# Design review: a minibinder against a Bradyrhizobium HEPN protein

The target was a HEPN AbiU2-like domain-containing protein from Bradyrhizobium.

Target sequence: MSAQIVREVAKEAFADAVEMLAIIETLEAGNEPAVIAAVNSARTGAVAMYVTAALWSRLLVIVTRAYAASRPGDRHAQHAFDLLGDPVVRSEIEKTGHPSTLTEAIALWMQCRGDHRRQSIHDYRDKQIAHWGTQKHTSPVINDIFAVTRATATALERLAQGTGIVTLSLNSQLVDYRDAANRFWRAQ

Starting binder sequence: MEKLEMKYEEFVKKVSEIVEKLKEKYPDLEEKKPDKFSEDTVRIAVEYDPDGDVAAIIIRAKEKDGKLNLKFINVYDNEAAKKILEEIKEELFK

The two are predicted to dock like this:
Amino acid sequence: MSAQIVREVAKEAFADAVEMLAIIETLEAGNEPAVIAAVNSARTGAVAMYVTAALWSRLLVIVTRAYAASRPGDRHAQHAFDLLGDPVVRSEIEKTGHPSTLTEAIALWMQCRGDHRRQSIHDYRDKQIAHWGTQKHTSPVINDIFAVTRATATALERLAQGTGIVTLSLNSQLVDYRDAANRFWRAQ
Amino acid sequence: MEKLEMKYEEFVKKVSEIVEKLKEKYPDLEEKKPDKFSEDTVRIAVEYDPDGDVAAIIIRAKEKDGKLNLKFINVYDNEAAKKILEEIKEELFK
Repeated sequence: MSAQIVREVAKEAFADAVEMLAIIETLEAGNEPAVIAAVNSARTGAVAMYVTAALWSRLLVIVTRAYAASRPGDRHAQHAFDLLGDPVVRSEIEKTGHPSTLTEAIALWMQCRGDHRRQSIHDYRDKQIAHWGTQKHTSPVINDIFAVTRATATALERLAQGTGIVTLSLNSQLVDYRDAANRFWRAQ
Repeated sequence: MEKLEMKYEEFVKKVSEIVEKLKEKYPDLEEKKPDKFSEDTVRIAVEYDPDGDVAAIIIRAKEKDGKLNLKFINVYDNEAAKKILEEIKEELFK
């Protein structure tokens, strides 16, 4: 049933949203001046660069995948939102879910779909990640990617909550994560 | 943040009455069933979907010291939704 697909995709999308934000927290923690200094002092900058590149690659994959065009059998967030365009499917989800939260999810997703900053994801591959070991500054492209990712994660949280498949918040899943990310980088 | 001296149940009923009245002017308007996701926060979505462009007016109500602290959010801000939000506010704070 299409409603069950929406619930299953929404649950998977919530996990992706947690991972999106966890990656951002890790990248931001790794860019703190004290962390950069510690990595340089320990001479682990080459490893830090590869870890950073892998996290960026993963982030771009999961954000891009969320917006991928729907095909039969796809489990992408866009597919769930497409199915919710059917009033019968939406009504079925609302019976066991949270109609006001689901409405917010749909509106947020439409806002995200039209967000011109999504172009920064496509532009990222043409830019080199700054060499590890130099002072790293947040670029406009990186800021746009993080802003789009956070907005995407919020829409996915609302989707999962709105279907009733998840009763958790992104905040509850990530409450201690920034400290853990700092400990990771500083364990050099 | 706007404050209203009203109990949660009375507030929900009042919003429903306002939305029903506004449907005379905005026939595509739809109030969604209120959600409660935290111990003292309620979310009421009022959807306006002309021609498939979903605009959502979210009213978040948080009860504190016998009052409701209200926050009004247009999630896909457009001119019609802005007018509807203003009319809802006017009716609530009469």

All structures and outcomes described here were predicted computationally, and none was tested by experiment.

## The surface from target Arg90 to Glu104

The first mutant changed binder arginine 43 to lysine and lysine 71 to glutamate, and predicted binding improved greatly. From its strand, Arg43 had formed a salt bridge with target Glu104 and a hydrogen bond to Thr101, close to the like charge of target Arg158. Lys43 kept the bridge and the awkward neighbour, but lay against target Ser100 and lacked the hydrogen bond. Position 71 made no lasting contact in either form. The slimmer lysine may have fitted better, or the shift in overall charge may have helped. Both substitutions were carried forward in the running best.

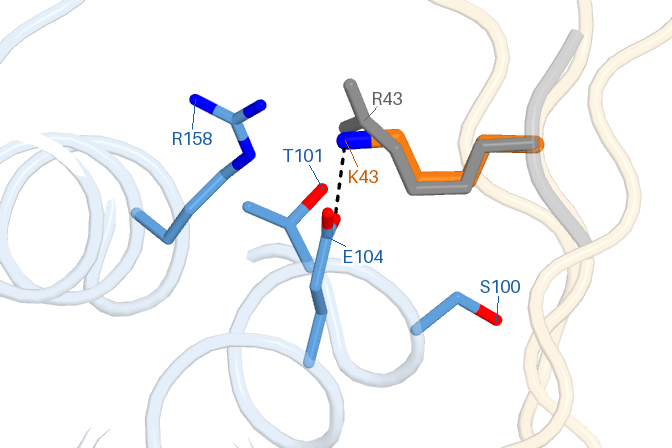
Arginine 43 to lysine, old side chain gray and new orange, with target Ser100, Thr101, Glu104 and Arg158 in blue. Throughout, dashed lines are the polar contacts of just the one model drawn; the text counts only contacts that most of the models share.

With lysine 32 to tryptophan, glutamate 47 to alanine and isoleucine 58 to serine, the binder was predicted to hold the target far less firmly. Binder Lys32 and Glu47 had formed salt bridges with target Glu94 and Arg90 respectively, while Ile58 had rested against target Glu104. The mutant could not be placed reliably on the target. Losing the charge pairs was a plausible cause, though no single substitution could be blamed.

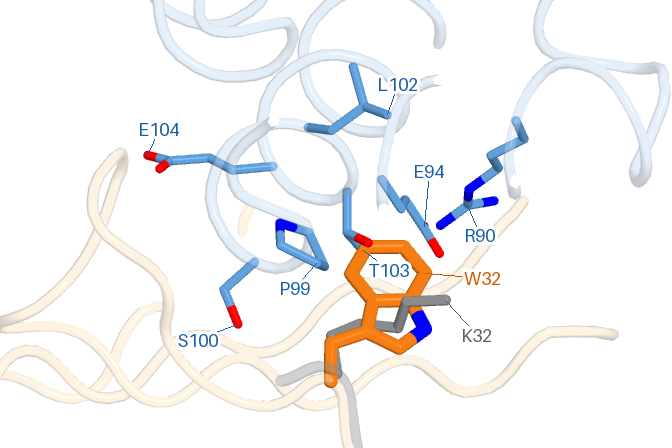
Lysine 32 to tryptophan, overlaid on the earlier pose near target Arg90, Glu94 and Pro99.

In the predictions, lysine 32 to valine alone appeared to compromise binding severely. Besides pairing with target Glu94, this loop lysine had lain along target Pro99, Ser100 and Thr103, and without it no dependable complex emerged. Valine is short, branched and neutral, which suggested that the position needed lysine's reach, its charge or both.

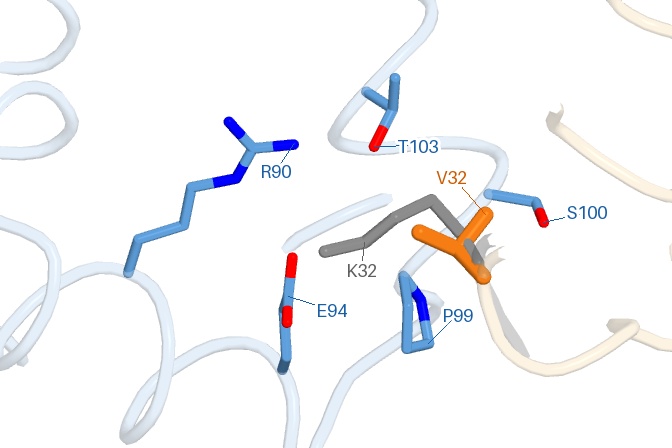
Lysine 32 to valine, overlaid on the earlier pose near target Glu94, Pro99, Ser100 and Thr103.

Relative to the running best, phenylalanine 37 to glutamine with lysine 43 to glutamine made a poorer predicted binder. Phe37 had covered target His98 and Thr101, whereas Gln37 only grazed target Thr101, Glu104 and Arg158. Gln43 offered target Glu104 a hydrogen bond in place of a salt bridge. Any relief of repulsion from target Arg158 apparently failed to offset these losses.

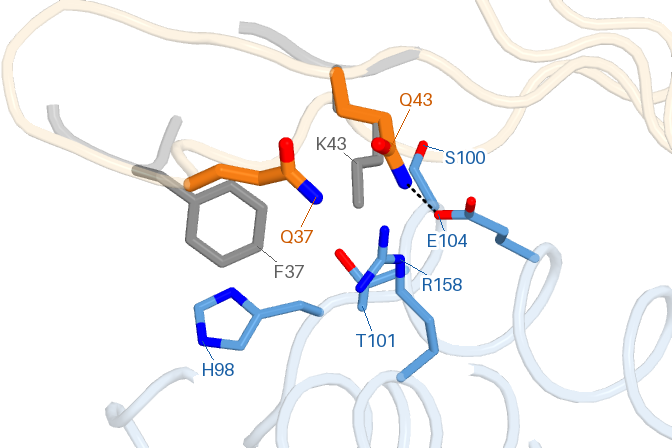
Lysine 43 to glutamine and phenylalanine 37 to glutamine, with target His98, Thr101, Glu104 and Arg158.

## The helix start at target Ser100 and its surroundings

With aspartate 35 to alanine and glutamate 47 to tryptophan applied, binding was expected to be sharply reduced. Binder Asp35 had hydrogen-bonded to the backbone of target Ser100 and Thr101 and to the Thr101 side chain. A carboxylate suits the start of a helix, where backbone amides lack partners. Alanine could not fill that role, nor could tryptophan form a salt bridge with target Arg90. Either loss might explain why the mutant found no clear position.

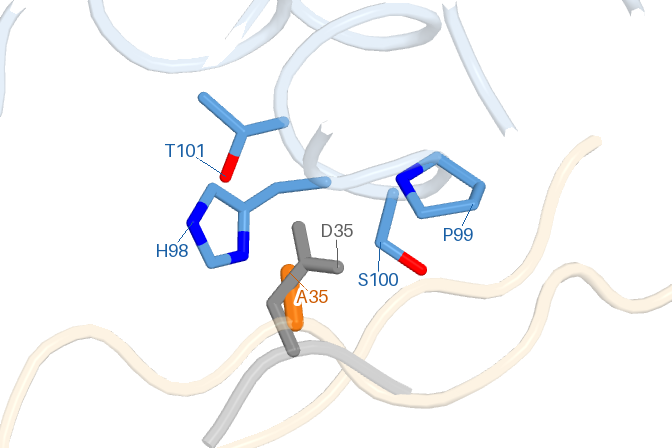
Aspartate 35 to alanine, overlaid on the earlier pose near target His98, Ser100 and Thr101.

The computed verdict on phenylalanine 37 to tyrosine was that binding worsened. The binder's ring had sat against target His98 and Thr101, and Tyr37 instead made a hydrogen bond to Thr101. The added hydroxyl may have shifted the ring, giving up more in packing than the new bond returned.

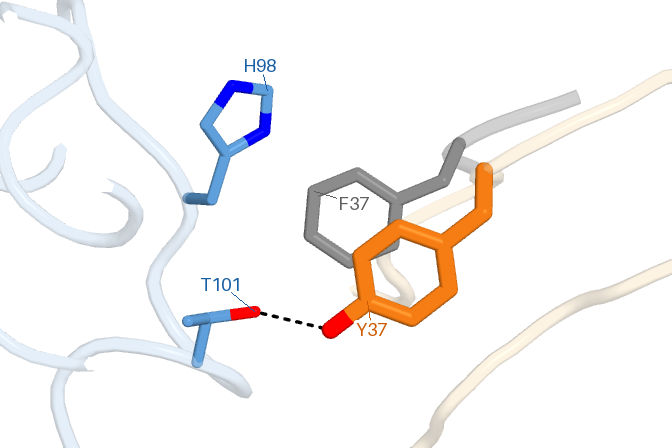
Phenylalanine 37 to tyrosine, beside target His98 and Thr101.

With aspartate 35 to glutamate and alanine 45 to tyrosine, the modelled binder held the target much less firmly, and its placement became uncertain. Ala45 had nestled against target Ser100 and Thr103, close enough for a backbone hydrogen bond to Ser100. Tyrosine may have been too bulky there, or the longer Glu35 may have overshot the helix start despite keeping its charge.

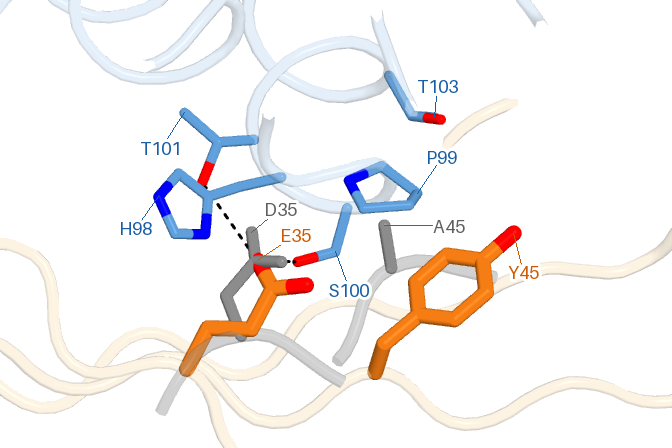
Aspartate 35 to glutamate and alanine 45 to tyrosine, with target Ser100, Thr101 and Thr103.

By the calculations, lysine 32 to alanine with valine 54 to arginine appeared to damage binding badly, leaving no trustworthy arrangement. Alanine removed the binder's charged partner for target Glu94. Arginine put a long, charged side chain where Val54 had met the nonpolar target Ile106 and Met110. Since losing Lys32 had been so costly by itself, this mutant said little about position 54.

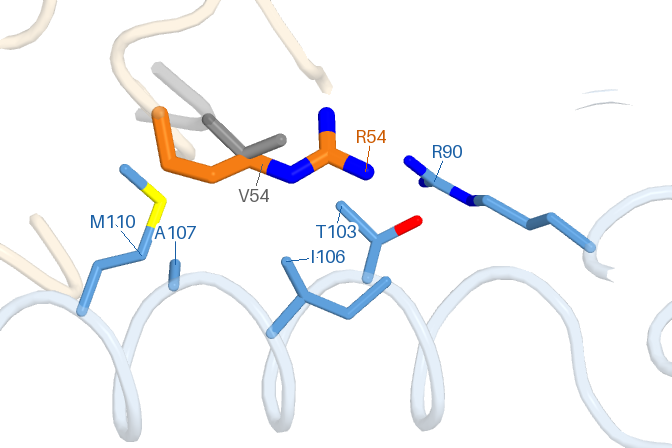
Valine 54 to arginine, overlaid on the earlier pose near target Ile106, Ala107 and Met110.

Compared with the running best, lysine 43 to phenylalanine gave a far poorer predicted binder, with no well-defined complex. Lys43 had touched target Ser100 and paired with Glu104. A rigid, nonpolar ring could offer that carboxylate neither a charge nor a hydrogen bond, which may be why it fared worse than the mutant carrying Gln43.

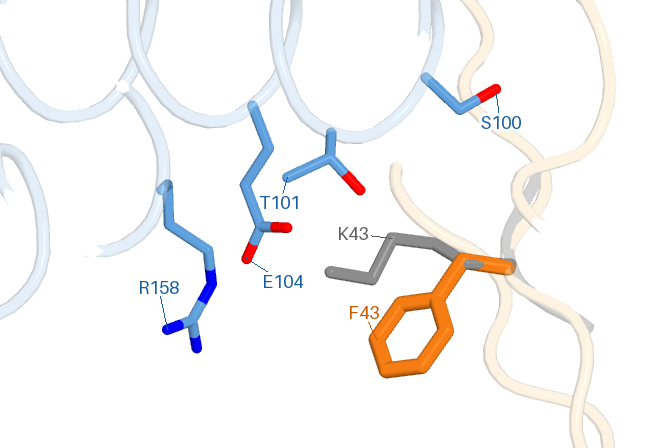
Lysine 43 to phenylalanine, overlaid on the earlier pose near target Ser100, Glu104 and Arg158.

With lysine 32 to arginine, aspartate 35 to lysine and isoleucine 44 to valine applied, predicted binding fell steeply, and the new contacts could not be established. Binder Ile44 had only brushed target Ser100, and Arg32 retained a positive charge for target Glu94. The charge reversal at position 35, facing the target's helix start, was therefore the likeliest cause, though it was not isolated.

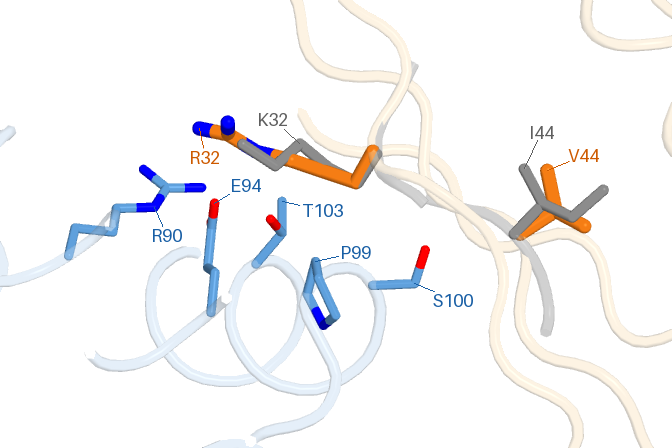
Lysine 32 to arginine and isoleucine 44 to valine, overlaid on the earlier pose near target Glu94 and Ser100.

## The binder loops and the patch around target Met110

For tyrosine 76 to asparagine, the predicted verdict was improved binding. In its binder loop, Tyr76 had leaned on target Met110 and Gln111. Asn76 instead settled against target Ala107 and hydrogen-bonded to its backbone. A compact polar side chain may have let the loop fit the helix more closely. This mutant became the running best.

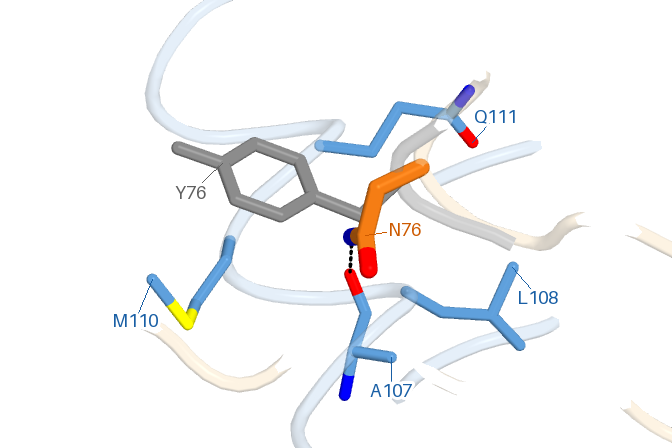
Tyrosine 76 to asparagine, with target Ala107, Leu108, Met110 and Gln111.

With alanine 45 to asparagine, alanine 56 to threonine and isoleucine 58 to proline, the binder's computed hold was far weaker and its position unresolved. Ala45 had fitted closely against target Ser100 and Thr103, and Ala56 had skimmed target Thr103 and Ala107, so larger residues may have crowded the helix. Proline removed the side chain that had met target Glu104 and, lacking an amide hydrogen, could also have disrupted the binder's sheet.

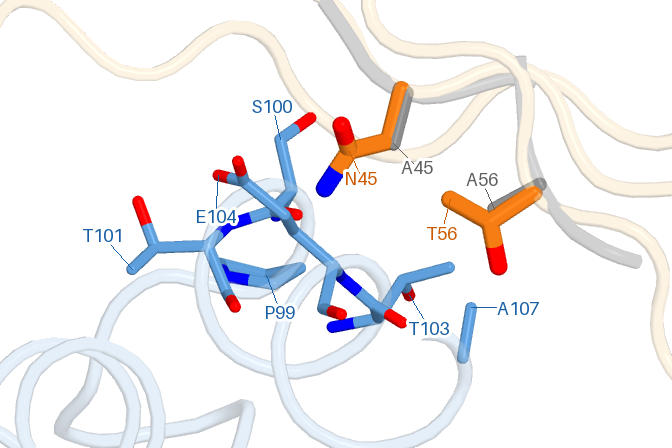
Alanine 45 to asparagine and alanine 56 to threonine, overlaid on the earlier pose near target Ser100, Thr103 and Ala107.

In the modelling, lysine 33 to glutamate, valine 54 to isoleucine and alanine 81 to serine together appeared to boost binding. Glu33 preserved the contact with target Pro99 and the backbone hydrogen bond to Ser100. Ile54 met target Met110 as valine had, and position 81, in a binder helix, still had no stable contact. Elsewhere, binder Asn76 gained packing against target Met110 and Gln111 and a backbone hydrogen bond to Gln111, while binder Val75 lost its own to that residue. The contacts at the substituted sites did not explain the gain. All three substitutions entered the running best.

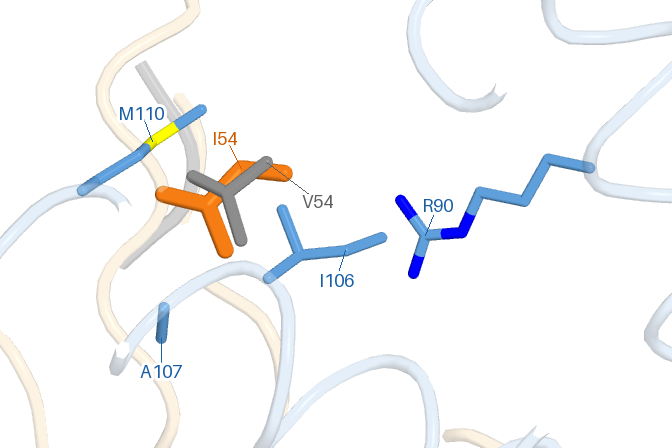
Valine 54 to isoleucine, with target Ile106, Ala107 and Met110.

Against that running best, lysine 32 to arginine with aspartate 53 to proline made a much poorer predicted binder that lacked a reliable placement. Arginine kept the charge but may not have matched lysine's fit among target Glu94, Pro99 and the like-charged Arg90. Equally, although binder Asp53 had scarcely reached target Met110, proline could have distorted its loop.

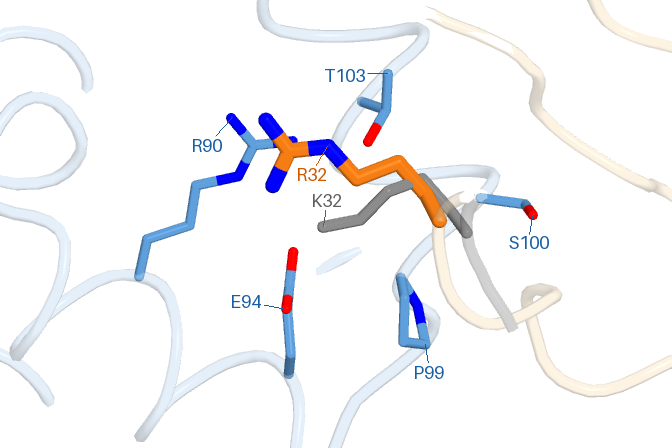
Lysine 32 to arginine, overlaid on the earlier pose near target Arg90, Glu94 and Pro99.

With aspartate 49 to leucine and aspartate 77 to proline applied, binding was expected to stay about the same. Neither loop aspartate had engaged the target consistently, and nor did Leu49. Pro77 lightly touched target Gln111, and binder Ile54 picked up a contact with target Ile106, without evident benefit. The substitutions were not kept.

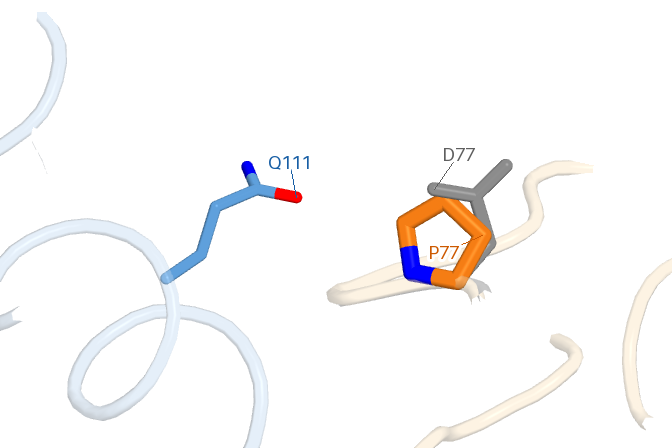
Aspartate 77 to proline, beside target Gln111.

The computed verdict on glutamate 33 to lysine, aspartate 53 to proline and isoleucine 58 to methionine was that binding worsened greatly, with no credible complex to inspect. Binder Lys33 had been tolerated earlier, making the same contacts as Glu33. Suspicion therefore fell more on Pro53, near target Met110, or on flexible methionine replacing a strand-favouring isoleucine against target Glu104.

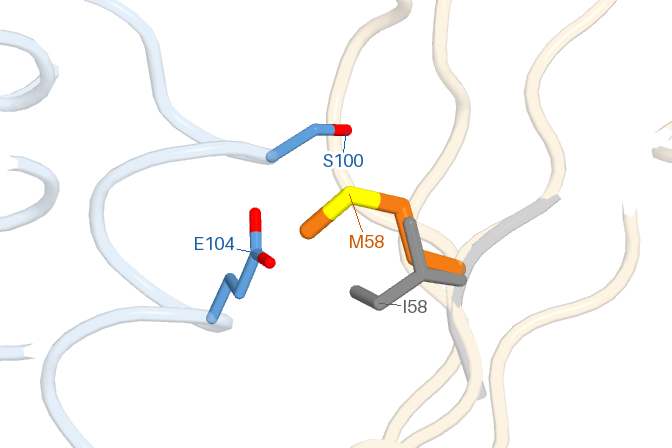
Isoleucine 58 to methionine, overlaid on the earlier pose near target Ser100 and Glu104.

## The interface as a whole

The best design overall was predicted to bind far better than the start, in a confidently modelled complex. It carried arginine 43 to lysine, lysine 71 to glutamate, tyrosine 76 to asparagine, lysine 33 to glutamate, valine 54 to isoleucine and alanine 81 to serine.

Final binder sequence: MEKLEMKYEEFVKKVSEIVEKLKEKYPDLEEKEPDKFSEDTVKIAVEYDPDGDIAAIIIRAKEKDGKLNLEFINVNDNEASKKILEEIKEELFK

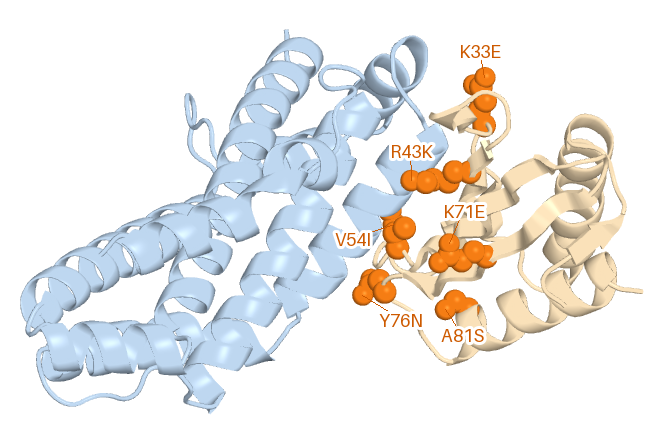
The whole final complex, target pale blue and binder pale orange, with side chains that differ from the start as orange spheres.

The predictions favoured a binder that capped the target helix at Ser100 and Thr101 with Asp35 and kept a small Ala45 close against it. Around that centre they favoured matched charges, with binder Lys32, Lys43 and Glu47 facing target Glu94, Glu104 and Arg90 respectively. Further along the helix, nonpolar binder Ile58, Val75 and Ile54 supplied packing, and a compact, hydrogen-bonding Asn76 did better than tyrosine.

The clearest things to avoid, each tested alone, were valine at binder position 32, phenylalanine at 43 and tyrosine in place of Phe37. Combined mutants argued less directly against replacing Asp35, Glu47 or Ile58, enlarging Ala45, or putting proline at position 53.